# Substitutions in a minibinder against an archaeal YkgJ family protein

The target is a YkgJ family cysteine cluster protein from a Candidatus Bathyarchaeota archaeon, or possibly one domain of it. Its binding site consists mainly of strands and loops, with hydrophobic side chains lying beside acidic ones.

Target sequence: MDEPTYYLGHLNYSKDGVEEEIEFFYPSNVEWKCVHCGACCGDVGDRVRMIRLLDKDLDRIKATGEYDFFDDWDEGSFSTLMKKVDGKCVFLTEEGCRIYDDRALLCRMYPFWLERQEDIFVFGVDKGCPGTEKGEPLDEDFFRTLLKMALESMDY

Starting 88-residue minibinder: MTKEEVYAEAAKVLTQDDAELVLALLDKIVESGYTSQELIPILKRIMKRYPNPQVLVFLKKLFRNPDRPPAQNLAEVKESYENREHFN

Predicted starting complex, target first:
């Protein structure tokens, strides 16, 4: 997949009764479907995968009965880091992530990444995900929903 | 730079999404002494022709305050980029 054309999208975000229109750029005509391959769950070649966790991620995963899946991390809104064994997330199995429905924010966003430049957000896509070019073309509503989820998770 | 030189340079450096090349081009454009009103159609043409993420973000921010000097707006664009957050 060559570089896609980017389009401007709009999210009407509401927090504590205050509404804000948030602008974001998203890639057009990207197809994606998770194929449960686990490529996002560990180091691949020279790429080191660091799955940073929000407090909300910790709480959600702990509530399923899981323990001892994180290490201390001290940078920004992400206070912890998902544990890895031999470069792979502790939840990775041969069938993919065994806590798929309760994944951390950054895992739920993969293969899409988000960059914030003050008040404008930009989505990108990791072309290394095997699910790219599968499924239906994604539209603005997909990325708007994804952005809203991310902002709510981070208490934006 | 003349308008024709701006478009020729854009065609050279904006073939890929490279923030440093976009910022360097904007430095040259701003140093050329265009008024904010003269810049609007130039930058809109560039955004239409090269719609990659950094072009779109930087130029959209550069338009925001057309009553201020373009150099001031560009300085704020650069600061915003330096302070960017990345979630991956």
């Amino acid at each position: 997949m060559d570089e896609p054309t980017y389009y401007l999208g709009h999210l009407n975000y509401s927090k504590d009764g205050v509404e804000e229109e948030i602008e974001f750029f998203y890639p057009s005509n990207v197809e994606w479907k998770c194929v449960h391959c686990g490529a996002c769950c560990g180091d691949v070649g020279d790429r080191v995968r660091m799955i940073r966790l929000l407090d909300k991620d910790l709480d959600r995963i702990k509530a399923t009965g899981e323990y001892d899946f994180f290490d201390d991390w001290d940078e920004g809104s992400f206070s912890t880091l998902m544990k890895k064994v031999d470069g792979k997330c502790v939840f990775l199995t041969e069938e993919g992530c065994r806590i798929y429905d309760d994944r951390a924010l950054l895992c739920r966003m993969y293969p899409f990444w988000l960059e914030r430049q003050e008040d404008i957000f930009v989505f990108g896509v990791d072309k290394g995900c095997p699910g790219t070019e599968k499924g239906e073309p994604l539209d603005e509503d997909f990325f708007r929903t994804l952005l809203k989820m991310a902002l709510e998770s981070m208490d934006y | 730079m003349t308008k024709e030189e701006v478009y020729a340079e854009a065609a050279k450096v904006l073939t890929q999404d490279d923030a440093e090349l976009v910022l360097a081009l904007l430095d040259k454009i701003v140093e050329s002494g265009y008024t904010s009103q003269e810049l609007i159609p130039i930058l809109k043409r560039i955004m239409k022709r090269y719609p990659n993420p950094q072009v779109l973000v930087f130029l959209k921010k550069l338009f925001r305050n057309p009553d201020r000097p373009p150099a001031q707006n560009l300085a704020e664009v650069k600061e915003s980029y330096e302070n960017r957050e990345h979630f991956n």

Initially, the binder's fourth helix covers target Y6, F25, I120 and V122 and forms salt bridges with target E23, E118 and D119. A short strand near the binder's C-terminus pairs with the backbone of target L114 and R116.

All structures and effects described here come from computation, and none has been measured experimentally. Each candidate is made from the current lead and compared with it.

## P51F/F58W

Binder P51, in a loop, rests against target T5, while F58 in helix 4 only grazes target Q117. The candidate ranks far worse than the starting design. It cannot be placed reliably on the target, so its contacts are unknown. Added bulk or the loss of proline's backbone constraint may be responsible.

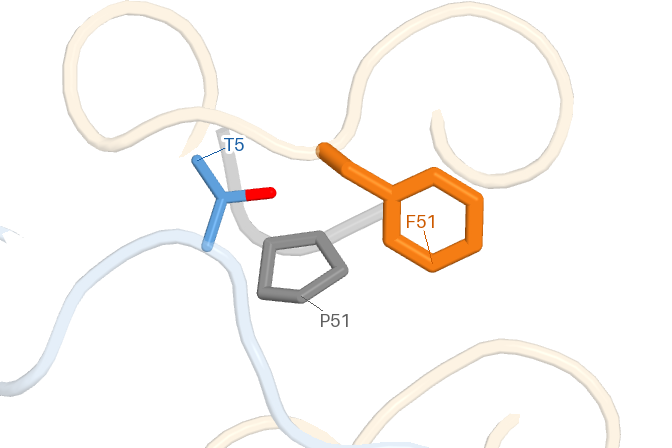
Binder P51F beside target T5, with the old side chain in gray, the new one in orange and target residues in blue. These views use one predicted model apiece and draw its polar contacts as dashes; the discussion ignores those that don't recur across predictions.

## K3P/E79A

Neither binder K3 in helix 1 nor E79 in helix 5 makes a persistent target contact. Predicted affinity rises, and this candidate becomes the current lead. The new residues also lack steady contacts, leaving the gain unexplained. An effect on the binder's fold is plausible, since proline can suit the start of a helix and alanine favors helical structure.

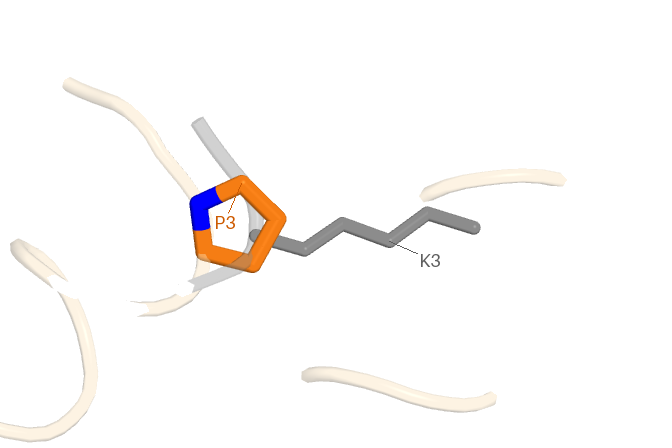
Binder K3P, with no target residue near enough to draw.

## D18N/N88Q

Binder loop residue D18 has no stable target partner. The terminal N88 hydrogen-bonds to target R49 and the backbone of L106 and F112, and lies against L106 and W113. The pair is predicted to be advantageous and is carried forward.

N18 remains unengaged, and Q88 keeps only the contact with target W113. Binder H86 meanwhile leaves W113 to pack against and hydrogen-bond with target E115. This may offset the lost bonds, although neither substitution can be credited alone.

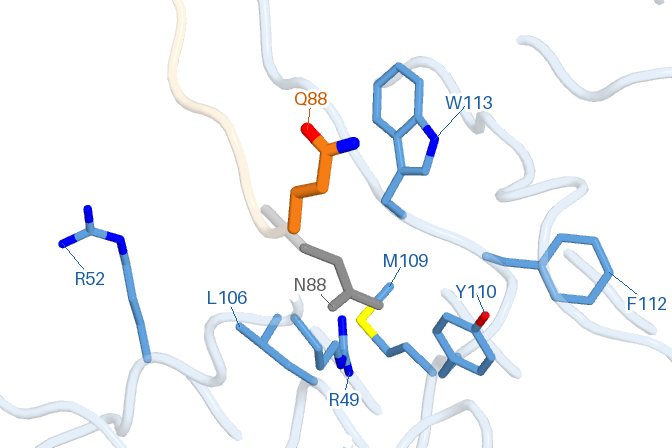
Binder N88Q among target residues including R49, L106, F112 and W113.

## K61R/R84E

Binder K61 in helix 4 forms salt bridges with target E118 and D119, hydrogen-bonds to the Q117 backbone and touches I120. Binder loop residue R84 packs against target E115 in another salt bridge. The modelled interaction gets much weaker, and no dependable binding orientation emerges. Repulsion between E84 and target E115 is a likely cause, though the larger head of R61 could also fit poorly.

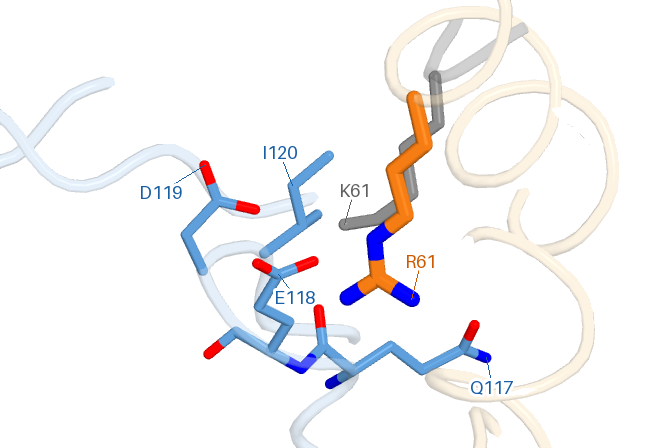
Binder K61R, overlaid on the earlier design's pose, with target Q117, E118, D119 and I120.

## Y81F/F87I

Binder Y81 in helix 5 brushes target Q117. F87, in the binder's strand, pairs with the backbone of target L114 and packs against L114 and M154. This candidate is expected to be a weaker binder.

F81 still brushes target Q117, and I87 preserves the strand contacts while adding target F78. Elsewhere, however, binder P51 loses target T5 and its backbone bond to Y6, and binder L56 also leaves Y6. These distant losses may matter more than the local fit.

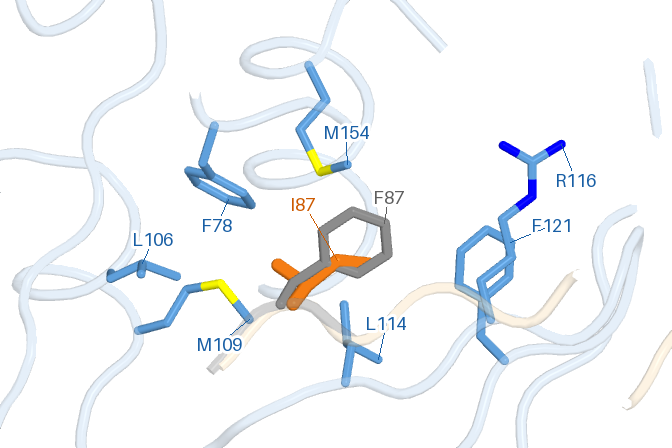
Binder F87I with target residues including F78, L114, F121 and M154.

## N52Q/K60A

Binder loop residue N52 makes marginal contact with target E3. K60 in helix 4 lies across target L8, F25 and I120 and forms a salt bridge with E23. Predicted affinity falls.

Q52 has no lasting contact, and A60 scarcely reaches target F25 and I120, although binder R64 now packs against I120. The loss of lysine's charge and long aliphatic stem probably contributes, since both suit this mixed surface.

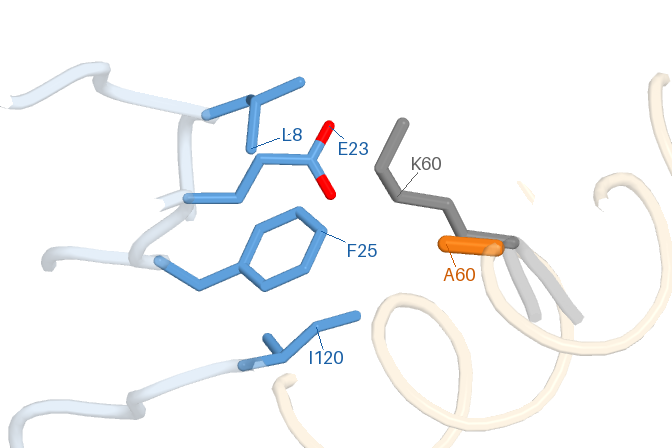
Binder K60A with target L8, E23, F25 and I120.

## P53N/K60H

Both positions lie in binder helix 4, where P53 sits against target Y6 and K60 engages target E23 and the adjoining hydrophobic patch. The substitutions are predicted to be severely damaging, and the binder's placement becomes uncertain. Asparagine may be a poor replacement for proline against an aromatic ring, while histidine is shorter than lysine and mostly uncharged.

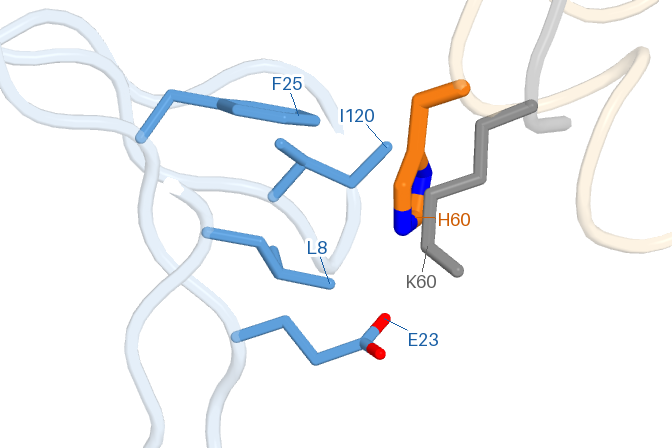
Binder K60H beside target L8, E23, F25 and I120.

## N52D/R68Q

Of these binder loop residues, N52 just reaches target E3 and R68 has no regular target partner. The candidate ranks far worse.

Neither new residue holds a target contact. Binder V57 gains target I120, but P51 separates from target T5 and Y6, and L56 from Y6. Both substitutions make the binder more negative, which may disfavor its approach to the target's acidic N-terminus.

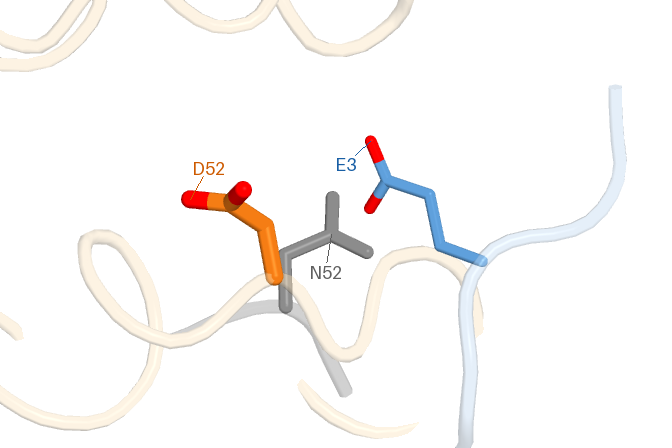
Binder N52D with target E3.

## K60H/R84Q

Binder K60 in helix 4 and loop residue R84 form salt bridges with target E23 and E115, respectively. Predicted affinity falls sharply.

H60 hydrogen-bonds to target E23 and touches E23 and F25, whereas Q84 merely skims target Q117. Binder P51 and P53 also lose their hold on the target's T5–Y6 segment. Neutral polar groups appear unable to replace the salt bridges, though the individual costs are unresolved.

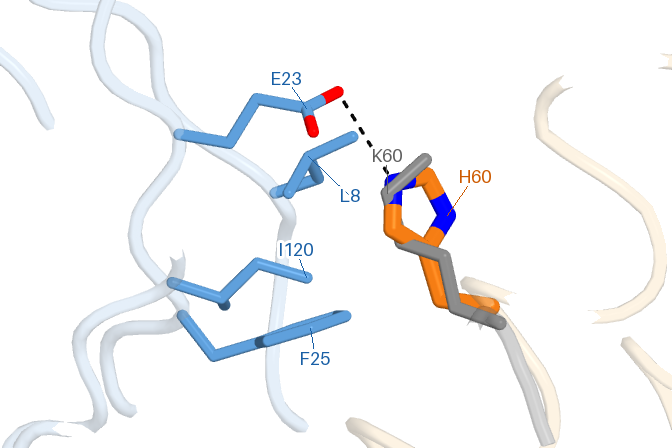
Binder K60H with target L8, E23, F25 and I120.

## N52Y/R84Y

Tyrosines replace binder loop residues N52, which grazes target E3, and R84, which pairs with target E115. The result is expected to be a much weaker binder and yields no trustworthy model of the complex. Tyrosine cannot supply the positive charge at position 84, and its ring may crowd position 52.

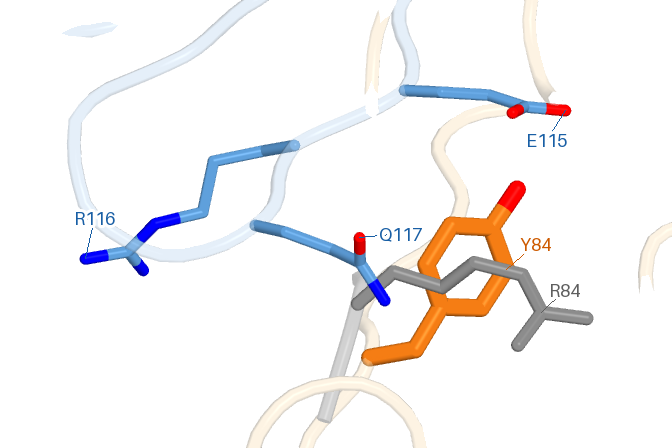
Binder R84Y with target E115, R116 and Q117.

## K60N/Y81W

Binder K60 reaches from helix 4 to target L8, E23, F25 and I120, while Y81 in helix 5 lightly touches target Q117. The modelled interaction becomes far weaker.

N60 retains only target F25. W81 packs against target Q117, but binder V57 loses that contact. As in the other candidates that replace K60, the missing salt bridge is a likely contributor.

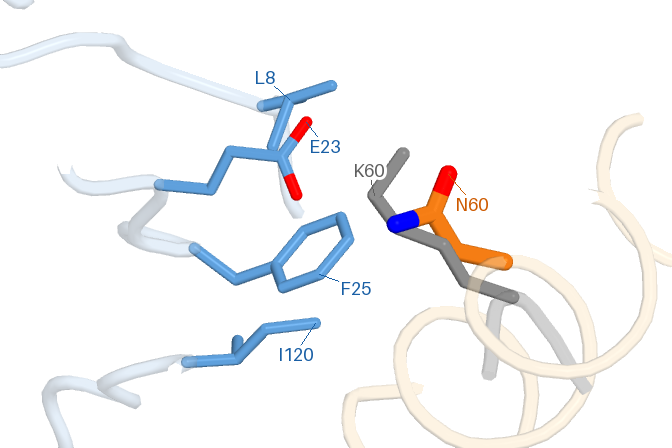
Binder K60N with target L8, E23, F25 and I120.

## F87Y/Q88F

Binder strand residue F87 contacts target L114 and M154, and the terminal Q88 leans on target W113. This candidate ranks worse.

Y87 keeps the backbone bond and packing while adding target R116 and F121, and F88 stays against target W113. The contacts do not explain the decline.

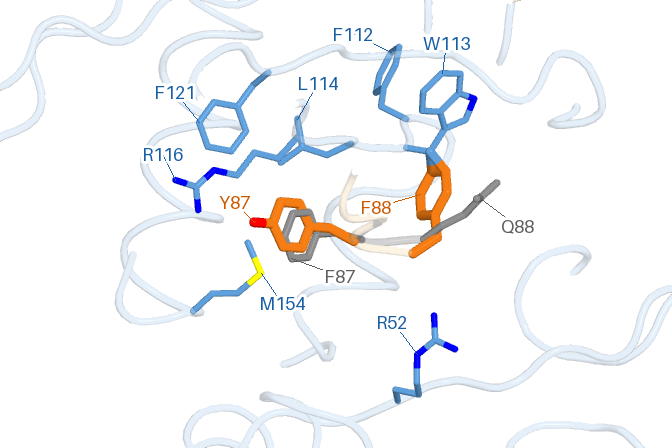
Binder F87Y/Q88F with target residues including W113, L114, R116, F121 and M154.

## N52D/Q88V

Binder loop residue N52 lies at the edge of target E3, and the terminal Q88 contacts target W113. The pair is predicted to be highly damaging.

D52 has no consistent partner. V88 moves onto target L105, L106, M109 and M154 and pairs with the L114 backbone, while binder H86 and F87 gain packing. However, binder P51 loses its backbone bond to target Y6, L56 its packing there, and Q54 its hydrogen bond to target E115. The same Y6 contacts disappear with N52D/R68Q, suggesting that aspartate at position 52 unsettles this region.

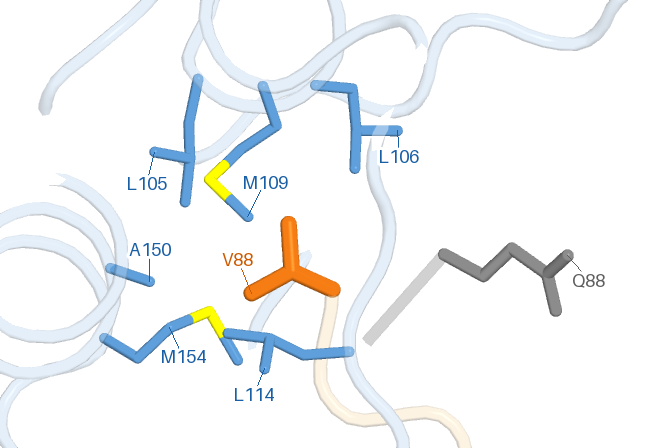
Binder Q88V, with the old binder overlaid on the new pose, among target L105, L106, M109, L114, A150 and M154.

## F58L/F63L

Both phenylalanines belong to binder helix 4, where F58 hardly reaches target Q117 and F63 has no sustained target contact. The modelled interaction gets stronger, and the candidate becomes the current lead.

Neither leucine steadily contacts the target, but the binder shifts. The backbones of binder L14 and Q16 now hydrogen-bond to target T5, and binder T15 meets target D2. Binder P51 gives up target T5 and Y6, and Q54 its bond to target E115. The smaller side chains may repack the binder and permit this new fit.

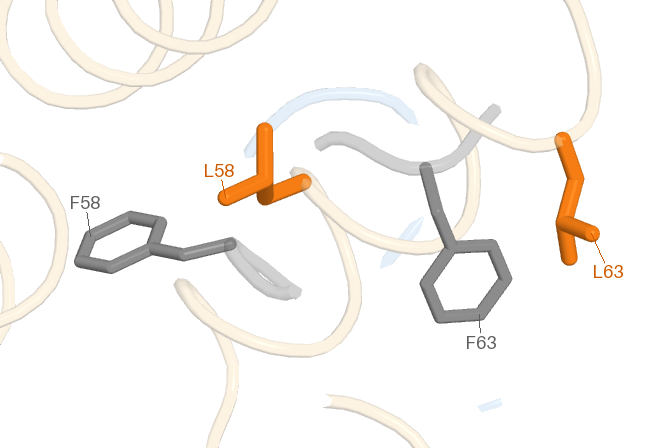
Binder F58L/F63L, with the old binder overlaid on the new pose and no target residue near enough to draw.

## P51M/R64V

Binder loop residue P51 now rests on target Y7 and F25, and R64 in helix 4 forms a salt bridge with target D119. Predicted affinity falls.

M51 contacts target Y7 and L8, while V64 has no stable partner. Binder Q16, Y50 and V57 lose target T5, P4 and Q117, respectively. Both the missing charge and a loosened loop could contribute.

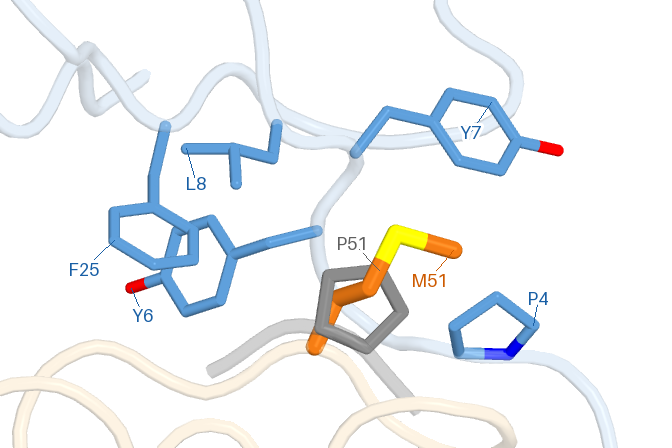
Binder P51M with target P4, Y6, Y7, L8 and F25.

## K3P/D18N/F58L/F63L/E79A/N88Q

The best design combines K3P/E79A, D18N/N88Q and F58L/F63L. It ranks far better than the starting design, and its interface is predicted with confidence.

Final sequence: MTPEEVYAEAAKVLTQDNAELVLALLDKIVESGYTSQELIPILKRIMKRYPNPQVLVLLKKLLRNPDRPPAQNLAEVKASYENREHFQ

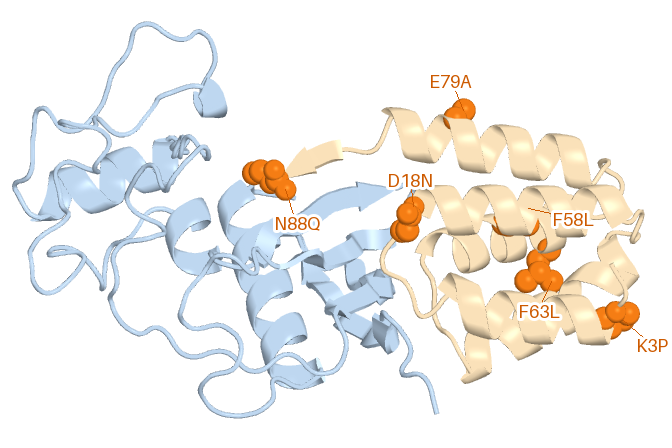
The final complex, with the target in pale blue, the binder in pale orange and side chains that differ from the start as orange spheres.

The predictions favor a binder that combines nonpolar packing with long, positively charged side chains. Binder M47, P51, P53 and L56 cover the patch formed by target Y6, Y7, F25, I120 and V122. Binder K60, K61 and R64 meet target E23, E118 and D119, while R84 pairs with target E115. Polar Q54 and S80 of the binder hydrogen-bond to target Q117.

Backbone bonds extend the interface, from binder L14 and Q16 to target T5, and from binder E85 and F87 to target R116 and L114. Among the combinations tried, the models prefer phenylalanine at binder position 87 and glutamine at 88. Most retained substitutions lie outside direct contact, so such positions are also worth exploring.

The predictions disfavor candidates that replace binder K60 or R84, remove the proline at 51 or 53, or alter N52, and extra packing at the binder's C-terminus does not ensure a gain. Because every substitution is tested in a pair, these preferences for individual positions remain inferences.